# Mutating a nanobody against a Coriobacteriia nucleotidyltransferase domain

The target is a nucleotidyltransferase domain from Coriobacteriia: MNHLRLIDILDSNLELFSQFDHVYLFGSALSASGLSAGSDIDLLLLYSKYSDQLVSGCEQISQKLGNETGRVVDLTVLGIDEERHVGFLDRISPHYRKIK

The starting nanobody, numbered sequentially, is: QVKLEESGGGSVQTGGSLRLTCAASGRTSSSYSMGWFRQAPGKEREFVSGIFSPRISPGYADSVKGRFTISRDNAKNTVDLQMNSLKPEDTAIYYCAASSFKLFPFRESTAQYWGQGTQVTVSS

Predicted structure:
């Protein structure tokens, strides 16, 4: 699967991310060769306020996108303040794409 | 399904060391976050340490920073907790926990799988 098709799938499913303020695609999905067999889809999900509903939201994202892509969806979930503290985006820059 | 089994608990004197191992079976992926919680008698279960992603440094409770080190062995599908400079206050049942999401910080409410626990006793 090339990354353009993956981005189209993600853009068609934006409602899955309604509980998250920002969503980023990163990792091997953005390589020029696209996703190799067995590669995970790597997403970073940022939230402003924690709630237990985030867990069910992650389950829905993994299930729906896993079914549509046939791949494991690897979710990293951080509060906005926590991401600022750990510097996740800085460490993967510039190799990410904002989806939401 | 993920099944978790803890080992390495036991009794040690103050200042001693123990190494706990959590073996995960069922899934062999490194995509799971894993960690340790502990529960002392009469207290609520508390977070000890968690390992999430190569891109995020392991987390530690303030009470164990500098004394405990968490590590992962993907070949064995295990997570270890090296506990040094043990104190009587570290006496507890230690539980391994896992989640298929890398939700940080690791919380008891977000853990999907739990081990049965292993007793650590630190005598003076």
């Amino acid at each position: 699967m090339n990354h353009l098709r993956l981005i189209d799938i993600l853009d068609s499913n934006l409602e899955l991310f309604s509980q998250f303020d920002h969503v980023y695609l990163f990792g091997s999905a953005l390589s020029a060769s696209g996703l190799s067999a067995g590669s995970d889809i790597d997403l970073l999900l940022l939230y402003s306020k924690y709630s237990d509903q985030l867990v069910s939201g992650c389950e829905q994202i993994s299930q729906k996108l896993g079914n549509e892509t046939g791949r494991v969806v690897d979710l990293t979930v951080l509060g906005i303040d926590e991401e600022r503290h750990v510097g996740f985006l800085d460490r993967i820059s510039p190799h990410y794409r904002k989806i939401k | 399904q993920v099944k978790l089994e803890e080992s390495g608990g036991g009794s040690v004197q103050t200042g001693g060391s123990l190494r706990l191992t959590c073996a995960a079976s069922g899934r062999t992926s490194s995509s799971y976050s894993m960690g340790w919680f502990r529960q002392a008698p009469g207290k609520e279960r508390e977070f000890v340490s968690g390992i999430f992603s190569p891109r995020i440094s392991p987390g530690y409770a303030d009470s164990v920073k500098g004394r405990f080190t968490i590590s992962r062995d993907n070949a064995k599908n295990t997570v270890d907790l090296q506990m040094n400079s043990l104190k009587p206050e570290d006496t507890a049942i230690y539980y391994c926990a896992a989640s298929s999401f890398k939700l940080f910080p690791f919380r008891e409410s977000t853990a999907q799988y739990w081990g049965q626990g292993t007793q650590v006793t630190v005598s003076s």

All structures and binding outcomes here are computed predictions, not measurements.

## Trial 1

Problem: Would aspartate in place of Ile56 and tyrosine in place of Phe101 make the binder better? Ile56 touches target Phe88, and Phe101 touches target Cys58, Glu59 and Leu75.

Solution: Probably not; it looks worse, with no reliable pose predicted. A charge beside hydrophobic Phe88 may be costly, but the two effects cannot be separated. The starting design remains the template for mutation.

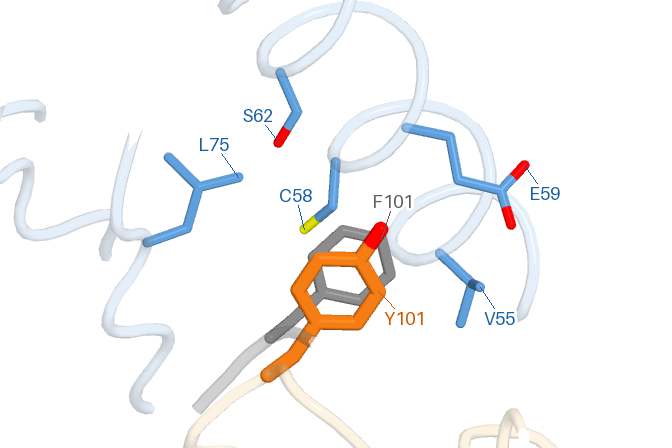
Tyrosine (orange) replaces binder Phe101 (gray) near target Cys58, Glu59 and Leu75 (blue). Here and below, any dashes link polar atoms that lie close in one sampled model; the text follows the consensus of the predictions, so the two can differ.

## Trial 2

Problem: Binder Phe104 rests against target Leu78 and Glu82, and its backbone hydrogen-bonds to Tyr47 and Val77. Can tryptophan in its place be regarded as beneficial?

Solution: No, it is predicted to be inconsequential, and the template stays. Tryptophan makes the same contacts, so its larger ring appears to add nothing.

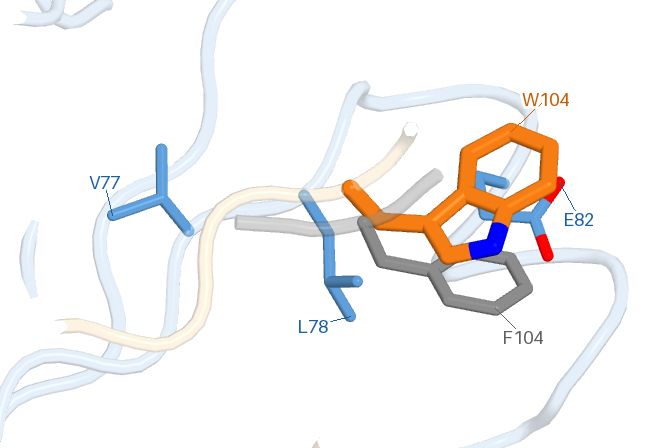
Tryptophan replaces binder Phe104 near target Val77, Leu78 and Glu82.

## Trial 3

Problem: Is the interaction likely to be reinforced by tyrosine in place of binder Arg107, which leans on target Tyr50?

Solution: No, it is predicted to be undermined, so arginine stays. The variant has no dependable pose, leaving no contacts to explain the loss.

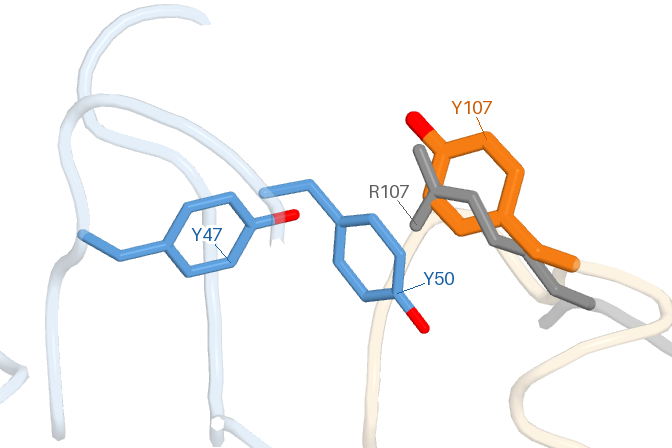
Tyrosine replaces binder Arg107 near target Tyr47 and Tyr50.

## Trial 4

Problem: Would serine in place of Phe101, which lies against target Cys58, Glu59 and Leu75, make the binder better?

Solution: Probably not; the prediction is worse, and phenylalanine stays. No clear pose emerges, but small, polar serine plausibly leaves this patch between helix and strand uncovered.

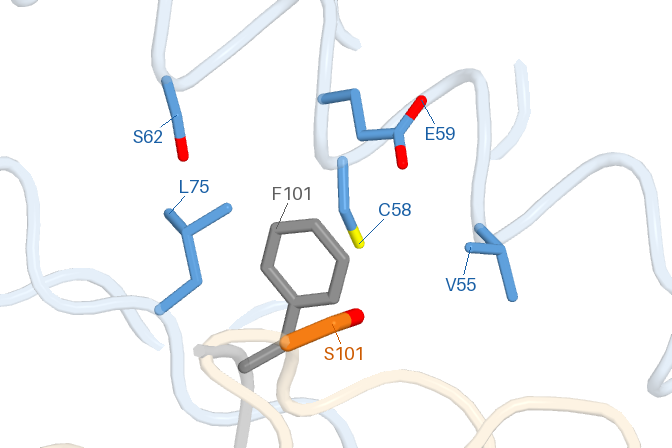
Serine replaces binder Phe101, overlaid on the template's pose near target Cys58, Glu59 and Leu75.

## Trial 5

Problem: Binder Ser31 only grazes target Asp40 and Asp74. Can glycine in its place be considered beneficial?

Solution: No, the computed effect is inconsequential, and the template stands. Glycine makes no lasting contact, but there was probably little to lose.

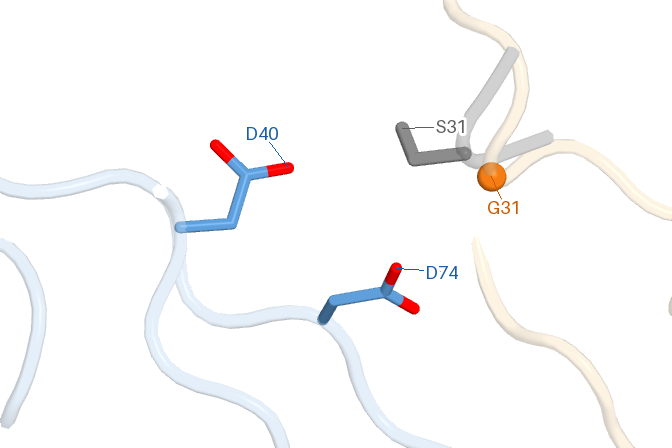
Glycine replaces binder Ser31 near target Asp40 and Asp74.

## Trial 6

Problem: Is binding likely to be reinforced by phenylalanine in place of binder Leu103, which touches target Tyr50 and Val77?

Solution: Yes, it is predicted to be reinforced, and this variant becomes the template. The ring keeps both contacts and reaches Leu54, Val55 and Cys58 on a target helix. It may fit this hydrophobic pocket better than the shorter leucine.

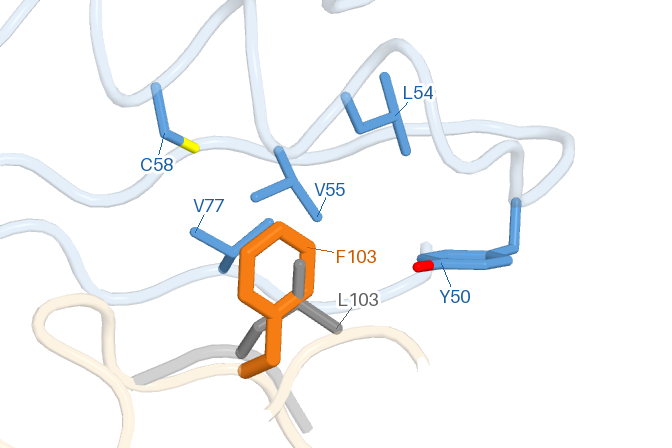
Phenylalanine replaces binder Leu103 among target Tyr50, Leu54, Val55, Cys58 and Val77.

## Trial 7

Problem: Would proline in place of Arg107 make the binder better? In this template, the arginine touches target Tyr50 and hydrogen-bonds to Tyr47.

Solution: Probably not; it is modelled as worse and is dropped. Proline still meets Tyr50, but the hydrogen bond disappears and binder Pro105 loses target Glu82. The rigid proline may distort this loop, CDR3.

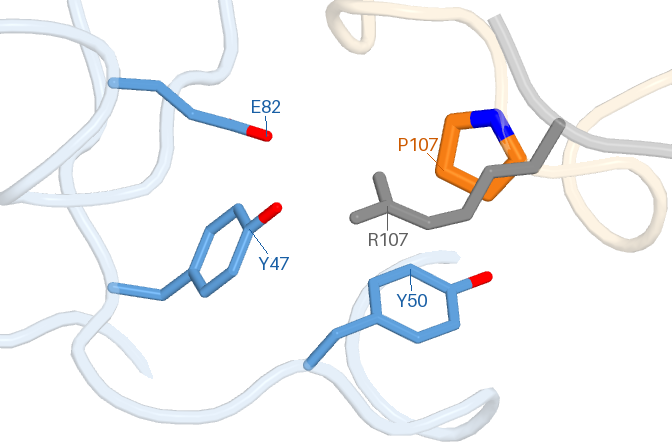
Proline replaces binder Arg107 near target Tyr47, Tyr50 and Glu82.

## Trial 8

Problem: Binder Phe103 contacts target Tyr50, Leu54, Val55, Cys58 and Val77. Can methionine in its place be regarded as beneficial?

Solution: No, it is predicted to make little difference, so phenylalanine stays. Methionine retains only Val77, so contacts alone do not explain the result. A long, flexible hydrophobic chain may serve as well as a ring.

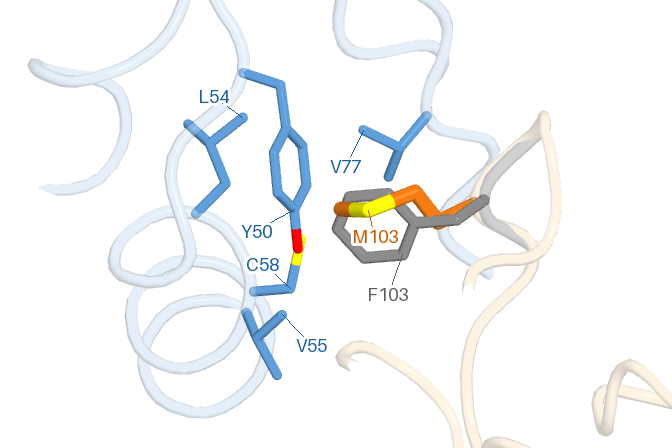
Methionine replaces binder Phe103 near target Tyr50, Val55 and Val77.

## Trial 9

Problem: Is the interaction likely to be reinforced by arginine in place of binder Ser100, which has no consistent target contact?

Solution: Yes, reinforcement is predicted, and Arg100 joins the template. It hydrogen-bonds to target Ser62, probably because its long side chain spans a gap that serine cannot.

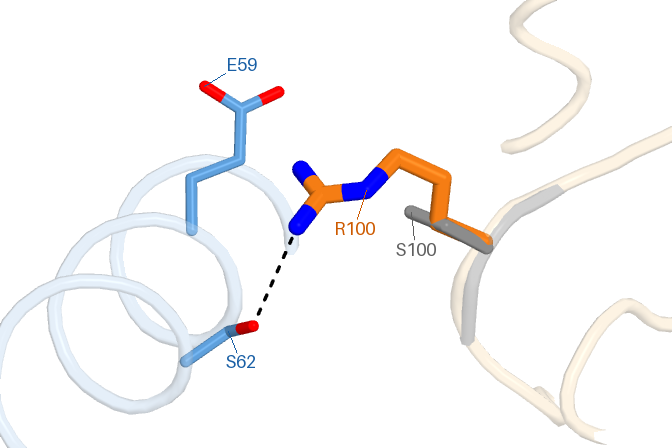
Arginine replaces binder Ser100 near target Glu59 and Ser62.

## Trial 10

Problem: Would proline in place of Ser57, which makes no stable contact with the target, improve the binder?

Solution: Probably not; predicted binding looks unchanged, and the template is kept. Proline brushes target Val86 and Arg91, apparently too lightly to matter.

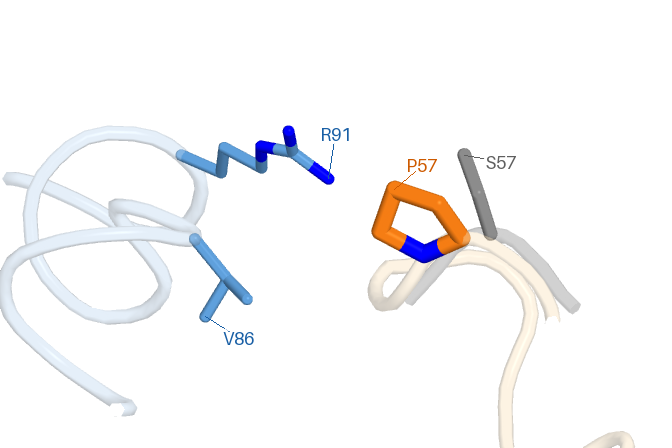
Proline replaces binder Ser57 near target Val86 and Arg91.

## Trial 11

Problem: The binder receives threonine in place of Ser31, tyrosine in place of Phe101, isoleucine in place of Phe103 and lysine in place of Phe104. On the target, the serine touches Asp74; the first ring touches Cys58, Glu59, Ser62 and Leu75; the second fills the pocket around Val55; and the third meets Leu78 and Val86, with a backbone bond to Val77. Can this set be regarded as beneficial?

Solution: Yes, it is predicted to be beneficial, and all four enter the template. Thr31 and Ile103 preserve their predecessors' contacts. Tyr101 trades target Ser62 for Val55 and hydrogen-bonds to Glu59. Lys104 loses target Val86 but adds a salt bridge to Glu82 and a backbone bond to Tyr47.

Elsewhere, binder Ile56 gains target Thr76 and binder Pro105 gains target Tyr50, while binder Arg100, Arg107 and Ser109 lose hydrogen bonds. The new charge pair may help, but no mutation is isolated.

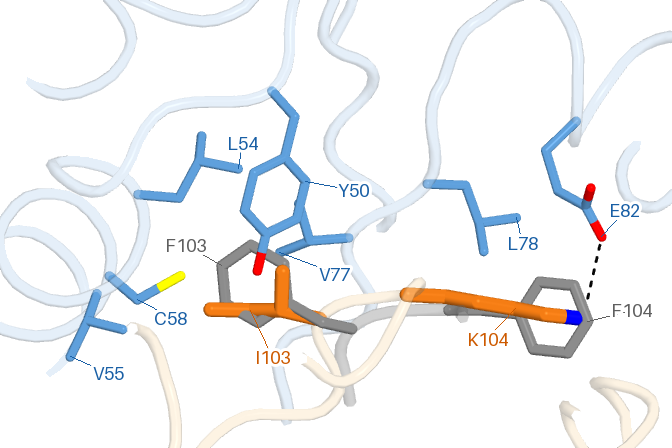
Lysine and isoleucine replace binder Phe104 and Phe103 near target Val55, Val77 and Glu82.

## Trial 12

Problem: Binder Thr31 touches target Asp74, and binder Arg107 touches target Tyr50. Is binding likely to be reinforced by lysine in place of Thr31 and phenylalanine in place of Arg107?

Solution: No, it is predicted to be severely undermined, and neither is kept. Lys31 forms salt bridges with target Asp40 and Asp74, and Phe107 still meets Tyr50. However, binder Arg100 loses a salt bridge to target Glu59, and binder Ile56 and Tyr101 lose some packing. New charge pairs may not repay disruption elsewhere, though either mutation could be responsible.

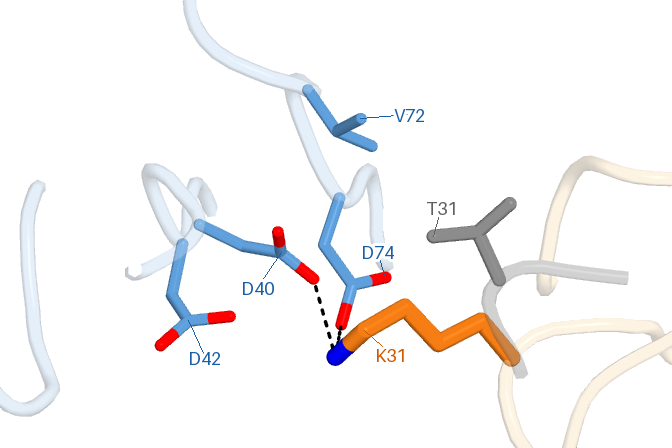
Lysine replaces binder Thr31 near target Asp40 and Asp74.

## Trial 13

Problem: Would the binder be better with tyrosine in place of both Ile56 and Ile103, arginine in place of Tyr101 and aspartate in place of Pro105? Ile56 touches target Thr76 and Phe88, Tyr101 and Ile103 share target Val55 and Cys58, and Pro105 meets target Tyr50.

Solution: Probably not; the prediction is far worse, and the template stands. No trustworthy pose is found. Adding charge and bulk to largely hydrophobic contacts may spoil the fit.

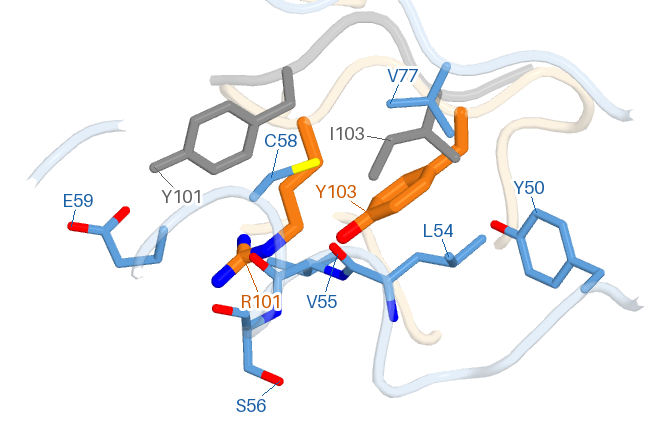
Arginine and tyrosine replace binder Tyr101 and Ile103, overlaid on the template's pose near target Val55 and Cys58.

## Trial 14

Problem: Can proline in place of binder Ser57 and phenylalanine in place of Tyr101 be considered beneficial? The serine has no regular partner, while the tyrosine touches target Val55, Cys58 and Leu75 and hydrogen-bonds to Glu59.

Solution: Yes, a benefit is predicted, and both join the template. Pro57 rests on target Val86. Phe101 gives up the hydrogen bond but keeps the packing and adds target Ser62. Some contacts with target Phe26 and Tyr50 fade. Proline alone makes little difference in trial 10, so the gain may reflect phenylalanine, the pairing or the changed template.

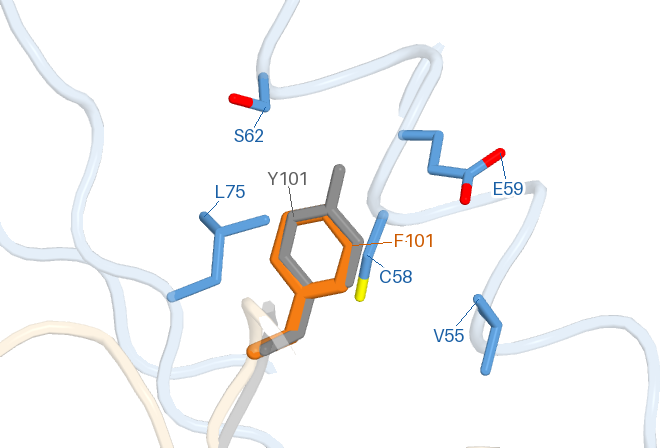
Phenylalanine replaces binder Tyr101 near target Val55, Glu59 and Ser62.

## Trial 15

Problem: Is the interaction likely to be reinforced by serine in place of binder Thr31 and tyrosine in place of Arg107? The old residues touch target Asp74 and Tyr50, respectively.

Solution: No, it is expected to be greatly undermined, and both are discarded. Ser31 only skims Asp74, Tyr107 keeps Tyr50, and binder Arg55, Ile56 and Ile103 lose hydrophobic contacts. Tyr107 is the likelier cause, since it is also unfavorable alone in trial 3.

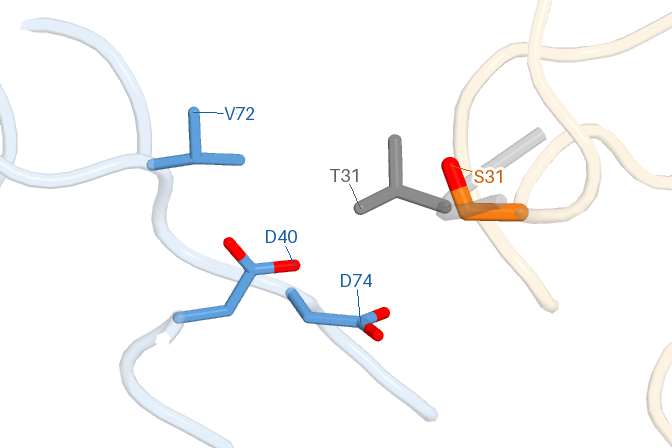
Serine replaces binder Thr31 near target Asp40, Val72 and Asp74.

## Trial 16

Problem: Would glycine in place of Thr31, asparagine in place of Ile56, leucine in place of Pro57 and lysine in place of Arg100 improve the binder? In order, their present target partners are Asp74; Thr76, Leu78 and Phe88; Val86; and, through a salt bridge, Glu59.

Solution: Probably not; it is modelled as far worse, without a settled pose, and the template stays. Polar asparagine may suit the Leu78 and Phe88 surface poorly, but its share of the loss is unknown.

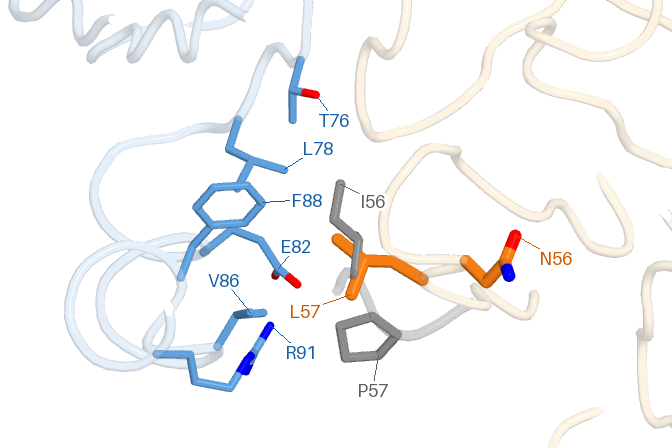
Asparagine and leucine replace binder Ile56 and Pro57, overlaid on the template's pose near target Leu78, Val86 and Phe88.

## Trial 17

Problem: Can histidine in place of binder Arg55 and glutamate in place of Lys102 be regarded as beneficial? The arginine contacts target Phe88, Arg91 and Ile92. The lysine forms a salt bridge with target Asp74 and backbone bonds with Leu75 and Val77.

Solution: No, the pair is predicted to be detrimental and is not kept. His55 loses Ile92. Glu102 keeps the backbone bonds and hydrogen-bonds to target Thr76, but the salt bridge is gone. Repulsion from Asp74 is plausible, although histidine may also contribute.

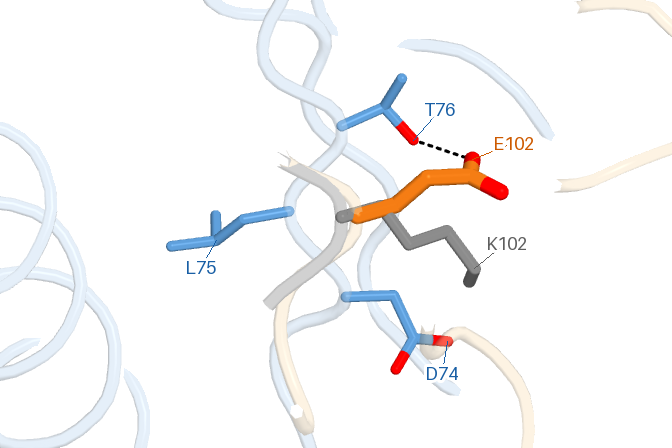
Glutamate replaces binder Lys102 near target Asp74, Leu75 and Thr76.

## Trial 18

Problem: Is binding likely to be reinforced by leucine in place of both binder Pro57 and Phe101, lysine in place of Arg100 and threonine in place of Ser109? In order, these contact target Val86, the patch around Cys58, Glu59 and Asp52.

Solution: No, it is predicted to be badly undermined, and the template is unchanged. With no convincing pose, the cause is uncertain. Losing the ring at binder position 101 may contribute, as trial 4 suggests.

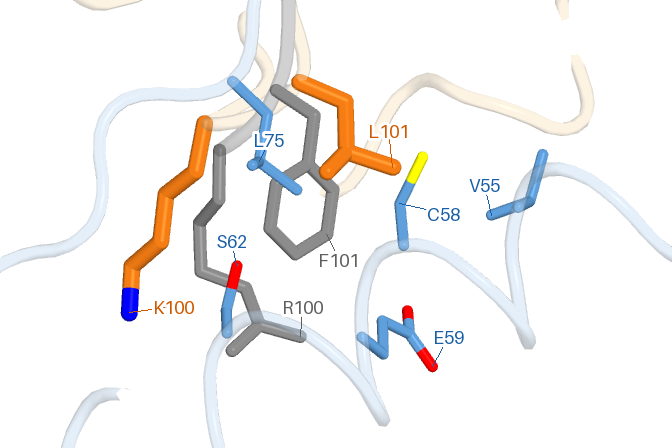
Leucine and lysine replace binder Phe101 and Arg100, overlaid on the template's pose near target Cys58, Glu59 and Ser62.

## What the predictions favor

The best design, from trial 14, is predicted to bind far better than the start: QVKLEESGGGSVQTGGSLRLTCAASGRTSSTYSMGWFRQAPGKEREFVSGIFSPRIPPGYADSVKGRFTISRDNAKNTVDLQMNSLKPEDTAIYYCAASRFKIKPFRESTAQYWGQGTQVTVSS

It differs from the start by carrying Thr31, Pro57, Arg100, Ile103 and Lys104.

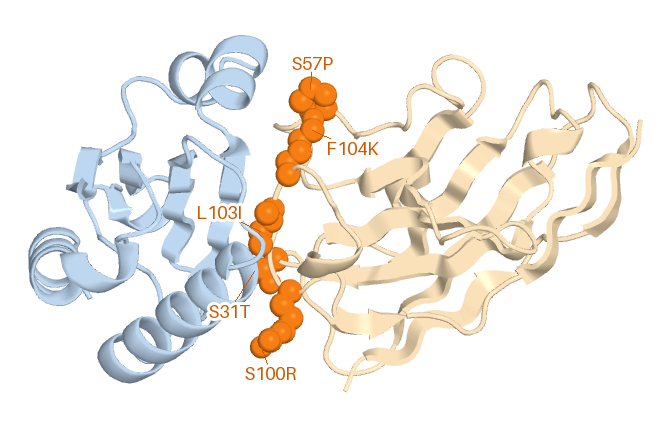
The final complex shows the target in pale blue, the binder in pale orange and the changed side chains as orange spheres.

The predictions favor a CDR3 whose backbone at positions 102 and 104 pairs with the target strand at Leu75 and Val77. Alongside, an aromatic ring at binder position 101 and a hydrophobic residue such as isoleucine or phenylalanine at 103 cover the target helix around Val55 and Cys58. Positive side chains at binder positions 100, 102 and 104 meet target Glu59, Asp74 and Glu82. In CDR2, Arg55, Ile56 and Pro57 cover the hydrophobic surface around target Val86, Phe88 and Ile92.

The predictions also favor keeping binder Arg107 against target Tyr50, since every variant replacing it fares worse, and avoiding serine at 101. With less certainty, because these mutations come only in combinations, they argue against polar residues at binder position 56 and an acidic residue at 102.